# Fitting an antibody to a DUF6314 protein

The target is a DUF6314 domain-containing protein from Limosilactobacillus fermentum. Its binding site spans several strands and neighboring loops, mixing exposed hydrophobic side chains with charged ones.

Target sequence: MKLYDYFLGDWQLTGTSRILTGHATTMHGTWRFSPLSPDSLLLTENGEMIMGKTAAPLSFWREYRYQFAGDRVLVYFHDQPSGNYELYQAYRLDENGHLLVPDNTYLCALDTYDARFELDNAHFAQHTWVNGPQKDYRLDKELQRI

The starting binder is an antibody Fv: VH: QVQLQESGPGLVKPSETLSLTCTVSGFSVRRNEWHWVRQAPGKGLEWLGVIIAISLRYYNTPFTSRLTISVDTSKNQFSLKLSSVTAADTAVYYCARLLDDALEHWGQGTLVTVSS VL: EIVLTQSPDFQSVTPKEKVTITCRASQSPGTNLHWYQQKPDQSPKLLIKHATTLESGIPSRFSGSGSGTDFTLTINSLEAEDAATYYCQQNLFDLVTFGQGTKLEIK

In silico complex, binder last:
């Protein structure tokens, strides 16, 4: 499996997040992987998060750089206007080609972020655990190729 | 020890872009949550948005189409741009750092007046 | 969005009185409820985090209580310097909202 070719293109995002108190949000949007260099893709995530029965959607947006090397993918937080990068997580594909397993966790202030991917043919899931002194929640994203 | 300082023009013409910078001292702008909050004269606090870990942005719904928050790691700064301003955007603008789920550190605030 | 509604909007108070300010959330923010003091022409200042935890350097006459959707800031034996506007704030899922504020003035 060539991970670059696997991710390249457009994916429809749906997802949920849950906290210990039982509150949940839903989200929808797009993941667009576009060529950045011969071995890297720019991911642009655009979406809306819906919380509660009457809340207006909250927009969110972020960029990542996915750097590919064989069975590895290095994911950087990326800000294209400034050229800034920061490593989020590095992943390795498992022997069966179904999981991208992280080599590291990411610390933001007091909170640890830890994600992994479950890969299928035209669909993948990304599951993120966020843990900190006051945070303990899951973020579950499902991506369907468009 | 942690200090935040807003800077930028105090006067902006209608339809133009309001641009502010927050300079961070005492720790890195990286790997943190950076918020912008404003307060119109005589009004309450209004959250504008956040940038987390230089990339993840959440913008309050009224500002989604006009607001940009970004980070300059080389200068240890983060910034606010609000396009197409009107008199309703006249306010004191605060930058703030979220830590342990609370806005623990605030800048002194800077008044921006939108007027011809 | 979690809407925070404070009560009262305004209160004229006498020094040494006990003052209570309430904050009601449209849905529970869990422990993510914080209180700020803002004096005229100053930045907001964190008083109480996580509903009940007094921030370092804040006088012990301030306390916070509540759970679920109902939260209270209490000032025991009000001092003249406590004349300010007080805000509650929640931060569930990194989505910040503020209450509308409660202004305290000295009689």
């Amino acid at each position: 499996m060539k991970l670059y070719d696997y991710f390249l293109g457009d994916w429809q995002l749906t997802g949920t997040s849950r906290i210990l108190t039982g509150h949940a949000t839903t989200m929808h949007g797009t993941w667009r992987f576009s060529p950045l260099s011969p071995d890297s893709l720019l991911l642009t995530e655009n979406g809306e998060m819906i919380m509660g029965k009457t809340a207006a959607p909250l927009s969110f947006w972020r960029e990542y750089r996915y750097q590919f090397a064989g069975d590895r993918v290095l994911v950087y937080f990326h800000d294209q206007p400034s050229g800034n990068y920061e490593l989020y997580q590095a992943y390795r594909l498992d022997e069966n080609g179904h999981l991208l397993v992280p080599d590291n966790t990411y610390l933001c202030a007091l909170d640890t972020y830890d994600a992994r991917f479950e890969l299928d043919n035209a669909h993948f899931a990304q599951h993120t655990w966020v843990n900190g002194p006051q945070k303990d929640y899951r973020l579950d994203k499902e991506l369907q190729r468009i | 020890q942690v200090q935040l300082q807003e800077s930028g023009p105090g006067l902006v013409k209608p339809s133009e872009t309001l641009s502010l910078t927050c300079t961070v001292s005492g720790f890195s702008v990286r790997r943190n949550e950076w918020h912008w909050v404003r307060q119109a004269p005589g009004k309450g606090l209004e959250w504008l948005g956040v940038i987390i870990a230089i990339s993840l942005r959440y913008y309050n719904t009224p500002f989604t189409s006009r607001l940009t928050i970004s980070v300059d790691t080389s200068k240890n700064q983060f910034s606010l741009k609000l396009s197409s301003v009107t008199a309703a955007d006249t306010a004191v603008y605060y930058c703030a750092r979220l830590l342990d789920d609370a806005l623990e550190h605030w800048g002194q605030g800077t008044l921006v007046t939108v007027s011809s | 969005e979690i809407v925070l509604t404070q009560s009262p909007d305004f209160q004229s108070v006498t020094p040494k009185e006990k003052v209570t300010i309430t904050c009601r959330a449209s849905q529970s923010p869990g422990t993510n409820l914080h209180w700020y003091q803002q004096k005229p022409d100053q930045s907001p200042k964190l008083l109480i985090k996580h509903a009940t935890t007094l921030e370092s350097g804040i006088p012990s006459r301030f306390s916070g209580s509540g759970s679920g959707t109902d939260f209270t800031l209490t000032i025991n034996s009000l001092e003249a310097e406590d004349a300010a506007t007080y805000y509650c704030q929640q931060n569930l899922f990194d989505l910040v909202t503020f209450g509308q504020g409660t202004k305290l003035e000295i009689k």

Nothing here rests on measurement: every structure and outcome is computed. Numbering is sequential along each chain. Binder residues carry a VH or VL label, and unlabeled residues belong to the target. Each variant is built from the best design so far, the incumbent, and compared with it.

## 1. VH R31→F and VL L95→I

Against the starting design, the variant with VH R31→F and VL L95→I is predicted to bind far more weakly. In CDR-H1, VH R31 forms a salt bridge with E86, rests against Y106 and hydrogen-bonds to the backbone of L107 and A109. In CDR-L3, VL L95 touches M51 and L58. Phenylalanine cannot supply the salt bridge, but the variant has no reliable modeled structure, and either substitution could be responsible.

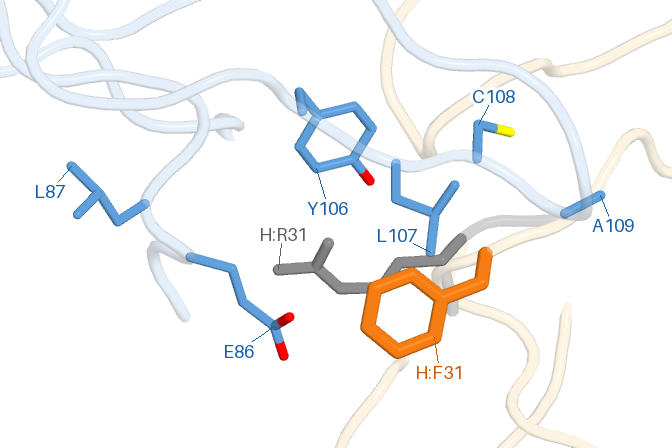
VH R31→F near target E86, Y106 and L107, with the old side chain gray, the new one orange and target residues blue. Dashes in these pictures mark polar contacts in a single prediction; the text follows the consensus of the predictions, so the two can differ.

## 2. VH A53→R

After VH A53→R, the predicted affinity is lower. This CDR-H2 alanine sits against the rings of F77 and Y106. The arginine cannot be placed with confidence, but a long, charged side chain probably fits poorly where a methyl group suffices.

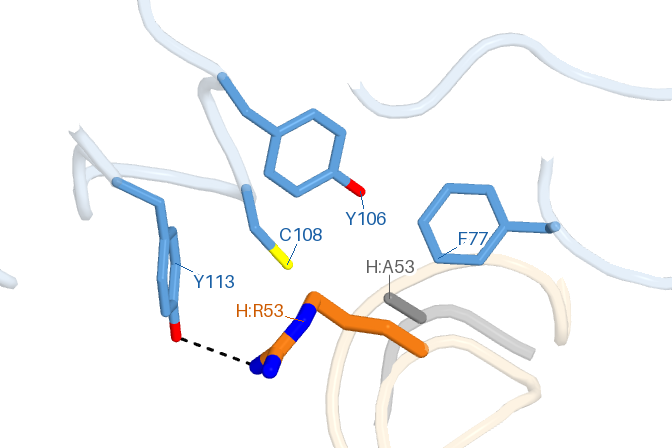
VH A53→R beside target F77, Y106, C108 and Y113.

## 3. VH R31→Y and VH D101→S

When VH R31→Y and VH D101→S are modeled, the complex is strongly destabilized. Tyrosine removes the positive charge facing E86, while serine removes a negative charge from CDR-H3, beside Q134 and K135. Both losses may matter, though the new contacts are uncertain.

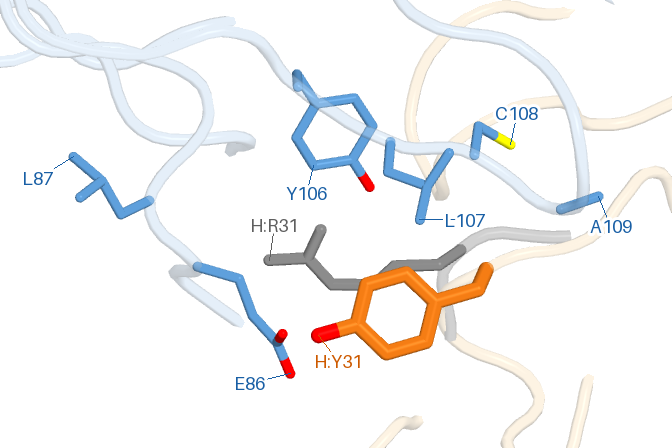
VH R31→Y with target E86, Y106, L107 and A109.

## 4. VH R31→N and VL L95→P

With VH R31→N and VL L95→P, affinity is estimated to be far below the incumbent's. Asparagine is polar but short and neutral, so it is probably a poor substitute opposite E86. Proline may also distort CDR-L3 near M51 and L58. No dependable binding geometry emerges to check either idea.

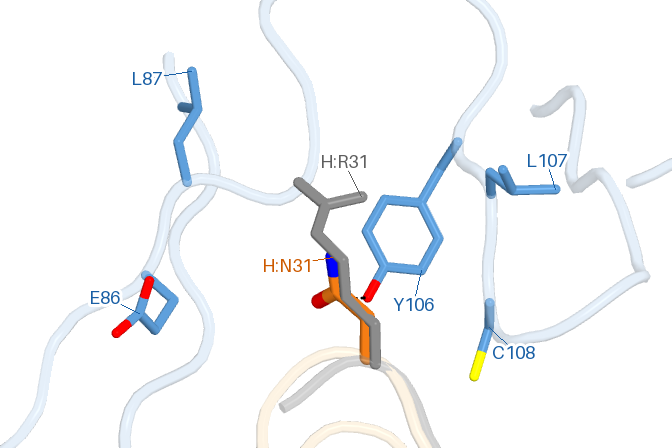
VH R31→N with target E86, Y106 and L107.

## 5. VH V29→I and VH S55→T

The predicted outcome of VH V29→I with VH S55→T is a much more stable complex, and this variant becomes the incumbent. VH position 29, in CDR-H1, makes no lasting target contact in either form. In CDR-H2, threonine keeps serine's hydrogen bond to the E63 backbone and its contact with F77, then adds packing against R62 and Y64. Its extra methyl group plausibly improves the fit without sacrificing the hydroxyl.

Nearby, D79 gains a salt bridge with VH R30 and a contact with VH I54, while VH A53 loses touch with Y106.

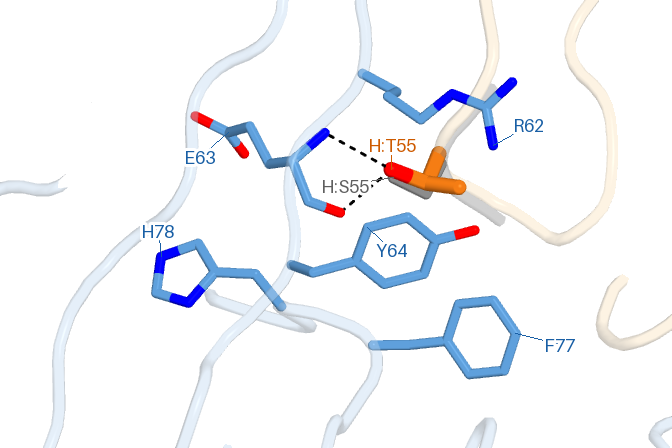
VH S55→T among target R62, E63, Y64 and F77.

## 6. VH R30→K and VH D101→E

The variant with VH R30→K and VH D101→E is expected to bind more weakly than the incumbent. In CDR-H1, VH R30 forms salt bridges with D79 and E86 and hydrogen-bonds to the N84 backbone, whereas lysine only leans on E86. VH E101 keeps the salt bridge to K135 and touches Q134, but brings its negative charge close to D111. Preserving charge seems insufficient when shape and reach change.

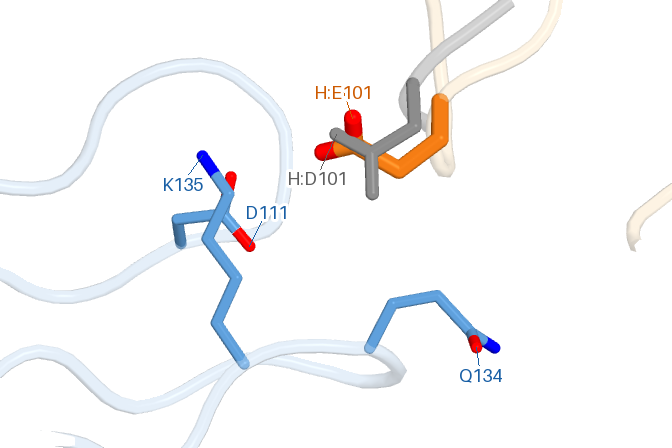
VH D101→E near target D111, Q134 and K135.

## 7. VH T55→S

After VH T55→S, the computed affinity is far lower. Serine still reaches F77 and the E63 backbone, but the packing against R62 and Y64 disappears, as do the salt bridges from VH R30 to D79 and VH E33 to K135. Because VH I29 stays in place, this reversal isolates the threonine and points to it as the main source of variant 5's gain.

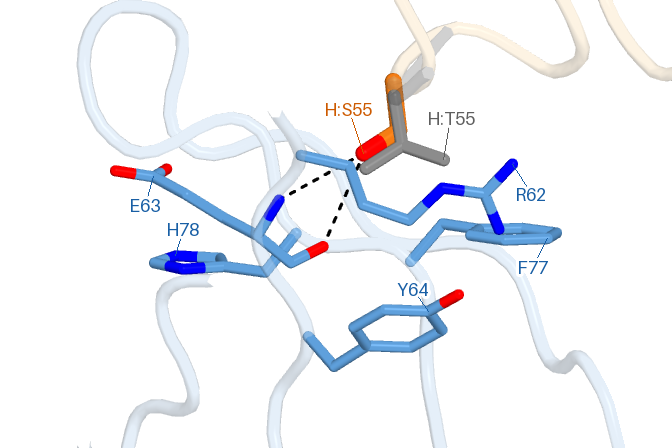
VH T55→S among target R62, E63, Y64 and F77.

## 8. VH Y59→W and VH L99→V

Modeling VH Y59→W with VH L99→V gives a less stable complex. In CDR-H2, tryptophan retains the backbone hydrogen bond with S59 and adds packing along S59, F60 and W61. In CDR-H3, the shorter valine loses leucine's contact with L110. That loss may outweigh the added packing, or the bulky tryptophan may carry its own cost.

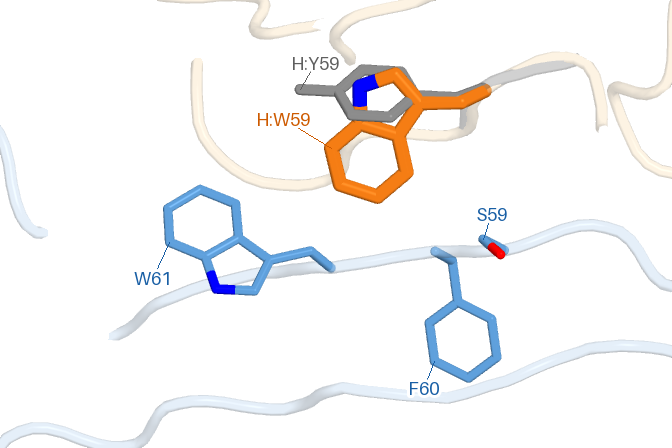
VH Y59→W alongside target S59, F60 and W61.

## 9. VH I54→L and VH T55→S

The affinity of the variant with VH I54→L and VH T55→S is estimated to be lower than the incumbent's. In CDR-H2, leucine keeps F77 but loses D79, which also parts from VH R30. Serine gives up R62 and the E63 backbone and hydrogen-bonds to Y64 instead. That bond, or a new contact between VL F93 and Y137, might explain why the penalty is milder than with serine alone.

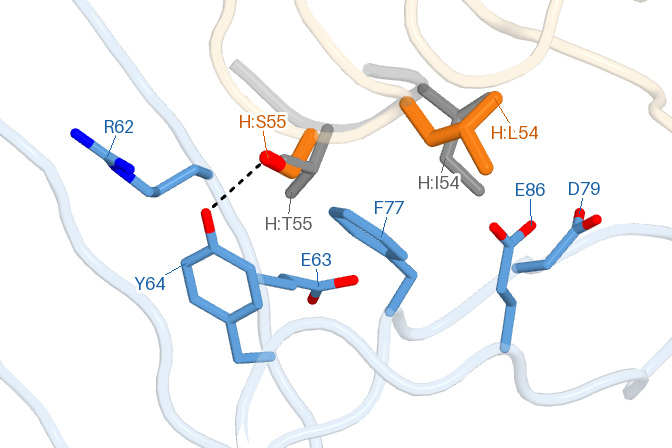
VH I54→L and VH T55→S with target R62, Y64, F77 and D79.

## 10. VH I52→Q

The computed outcome of VH I52→Q is a greatly destabilized complex. This CDR-H2 isoleucine only grazes C108, and the variant's binding geometry is unresolved, so contacts do not explain so large an effect. A hydrophobic side chain here may support the loop's shape.

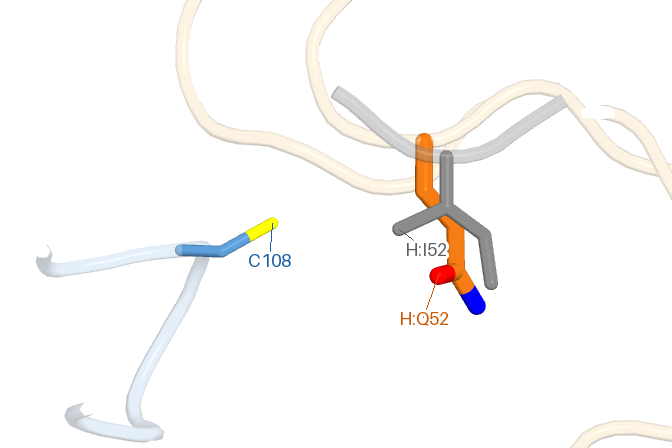
VH I52→Q near target C108.

## 11. VL N91→G

The VL N91→G variant is predicted to bind more tightly than the incumbent and takes its place. Neither residue at this CDR-L3 position contacts the target consistently. Elsewhere, VH W47 gains packing against L58 and VH Y59 against W61, while VH D101 loses its salt bridge to K135. The benefit looks indirect: removing a side chain may let the Fv settle differently.

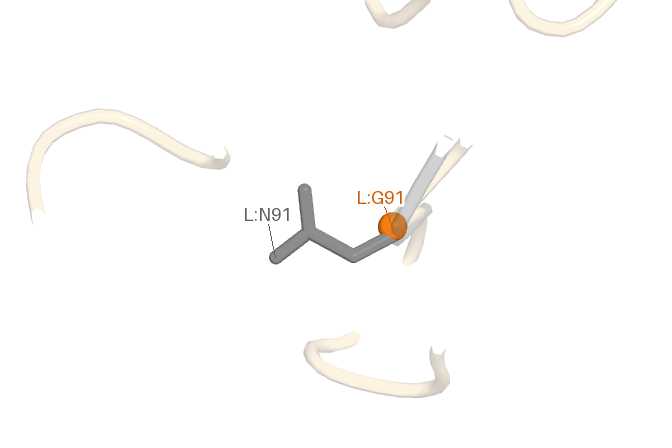
VL N91→G, with no target residue close enough to be drawn.

## 12. VH N32→Y and VH I54→L

After VH N32→Y and VH I54→L, the predicted affinity is much lower. In CDR-H1, asparagine merely brushes C108 and A109, while tyrosine presses against A109. Leucine again loses D79, and the salt bridge from VH R30 to D79 goes too. VH W47 also leaves L58, and VH A53 leaves F77, suggesting a disturbance that spreads beyond the two positions.

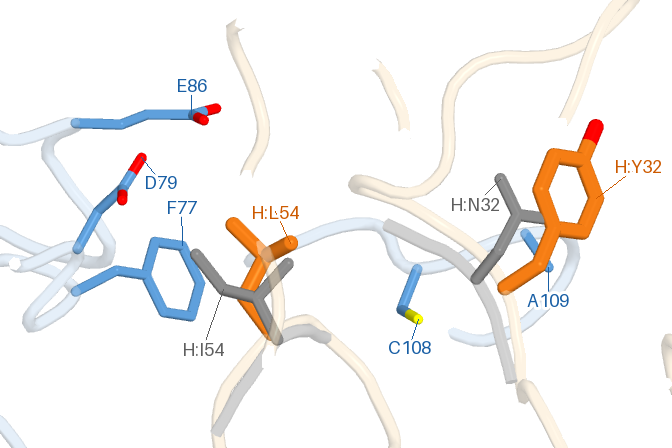
VH N32→Y and VH I54→L with target F77, D79, C108 and A109.

## 13. VH R31→I and VH I54→T

When VH R31→I and VH I54→T are modeled, the complex is severely destabilized. Isoleucine cannot replace arginine's salt bridge to E86, and threonine offers less hydrophobic surface to F77. These are chemical inferences, since the variant yields no trustworthy structure.

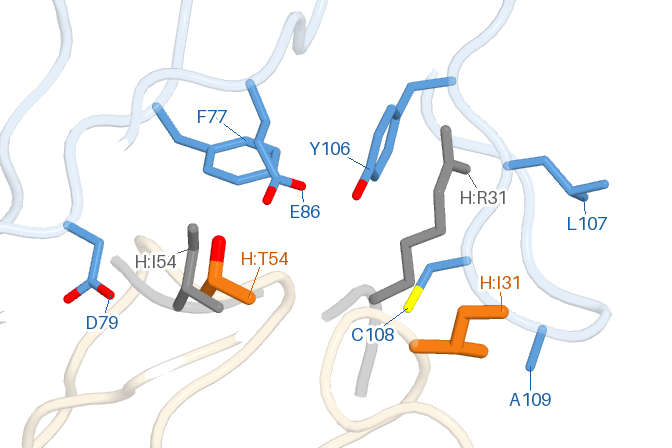
VH R31→I and VH I54→T with target F77, D79, E86 and Y106.

## 14. VH E33→Y and VH E104→D

With VH E33→Y and VH E104→D, affinity is estimated to be higher than the incumbent's, and both substitutions carry forward. In CDR-H1, VH E33 pairs with K135 but sits near the like-charged D111. Tyrosine lies against C108, A109 and D111 and hydrogen-bonds to D111, Y113 and K135. A neutral hydroxyl can partner either charge, which may suit this mixed patch. VH position 104, in CDR-H3, has no persistent target contact before or after, though an indirect contribution remains possible.

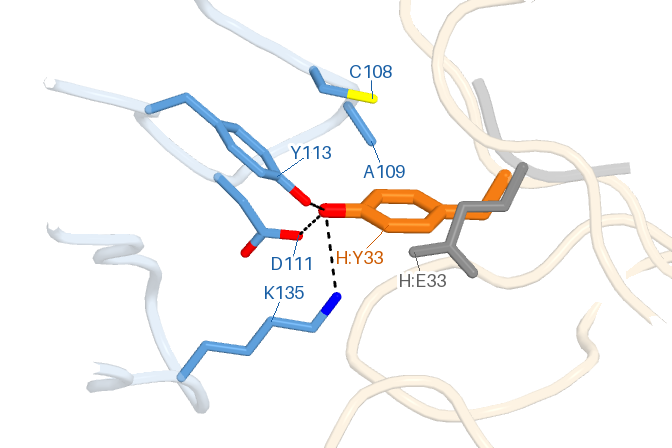
VH E33→Y among target C108, A109, D111, Y113 and K135.

## 15. VH Y33→N and VL S28→F

Together, VH Y33→N and VL S28→F leave the complex's predicted stability about unchanged, so the incumbent stays. Asparagine gives up tyrosine's network and just skims C108. In CDR-L1, phenylalanine trades a backbone hydrogen bond with H23 for packing against T21, and VL L92 and VL F93 lose H23 as well. Either the new packing compensates, or variant 14 owes more to removing the glutamate than to adding tyrosine.

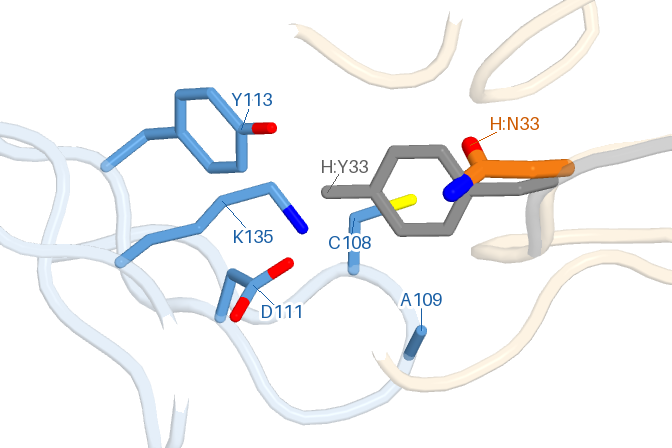
VH Y33→N among target C108, A109, D111, Y113 and K135.

## 16. VH N32→V

Against the incumbent, the VH N32→V variant is predicted to bind more weakly. Valine keeps only a glancing contact with C108, and VH L99 shifts from L110 to A109. With so little direct contact, asparagine may matter mainly for positioning the surrounding loops.

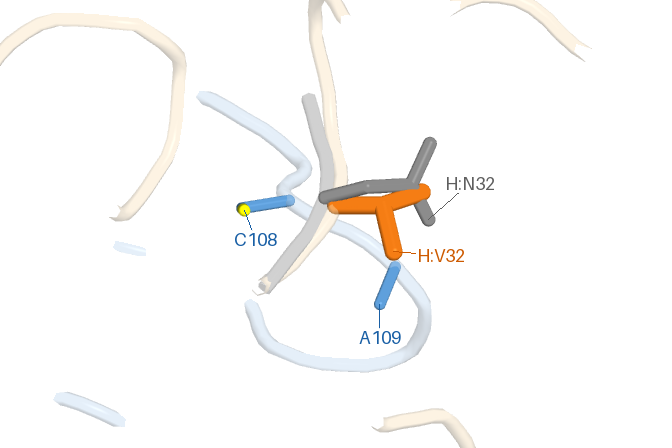
VH N32→V near target C108 and A109.

## 17. VH L56→Q and VH Y59→V

After VH L56→Q and VH Y59→V, the computed affinity is about the same, and the incumbent is kept. In CDR-H2, glutamine stays against R62 and exchanges contact with F60 for a hydrogen bond to the W61 backbone. Valine loses tyrosine's hydrogen bond to W61 but still touches that residue and pairs with the S59 backbone. Backbone pairing may make this stretch relatively tolerant.

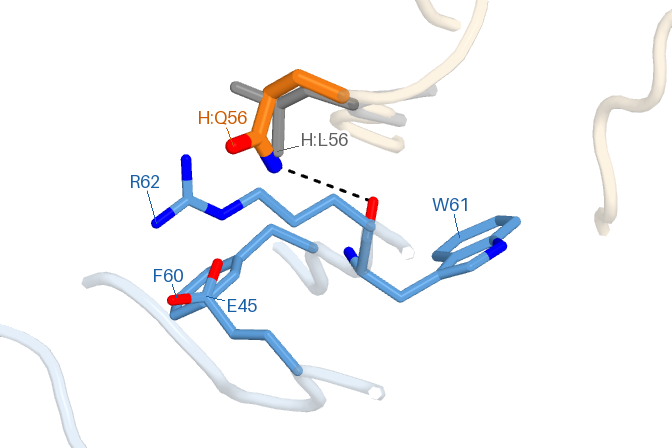
VH L56→Q beside target E45, F60, W61 and R62.

## What this target wants

The best design overall is variant 14, predicted to bind far better than the start, with a confidently modeled interface. It carries VH V29→I, VH E33→Y, VH S55→T, VH E104→D and VL N91→G.

Final sequence: VH: QVQLQESGPGLVKPSETLSLTCTVSGFSIRRNYWHWVRQAPGKGLEWLGVIIAITLRYYNTPFTSRLTISVDTSKNQFSLKLSSVTAADTAVYYCARLLDDALDHWGQGTLVTVSS VL: EIVLTQSPDFQSVTPKEKVTITCRASQSPGTNLHWYQQKPDQSPKLLIKHATTLESGIPSRFSGSGSGTDFTLTINSLEAEDAATYYCQQGLFDLVTFGQGTKLEIK

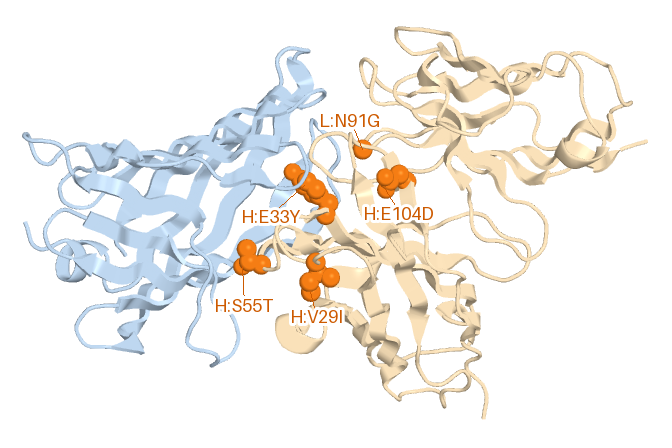
The whole final complex, with the target pale blue, the binder pale orange and side chains that differ from the start as orange spheres.

The predictions favor a CDR-H2 that pairs with the target backbone at S59 and W61 and fits closely around F77. Threonine at VH 55 has the clearest support, alongside a small residue at VH 53 and isoleucine at VH 52 and probably VH 54.

In CDR-H1, they favor arginines at VH 30 and 31, facing the acidic D79 and E86. Every replacement of VH R31 fares far worse, although each comes with a second substitution. A neutral polar side chain appears to suit VH 33, between D111 and K135. In CDR-L3, glycine is favored at VL 91, while VL L92, VL F93 and VL L95 cover the hydrophobic surface around I19, M49, M51 and L58.

The predictions argue against bulk and charge at VH 53, glutamine at VH 52 and valine at VH 32. More tentatively, they discourage placing acids close to D111 or shortening VH L99 so that it no longer reaches L110.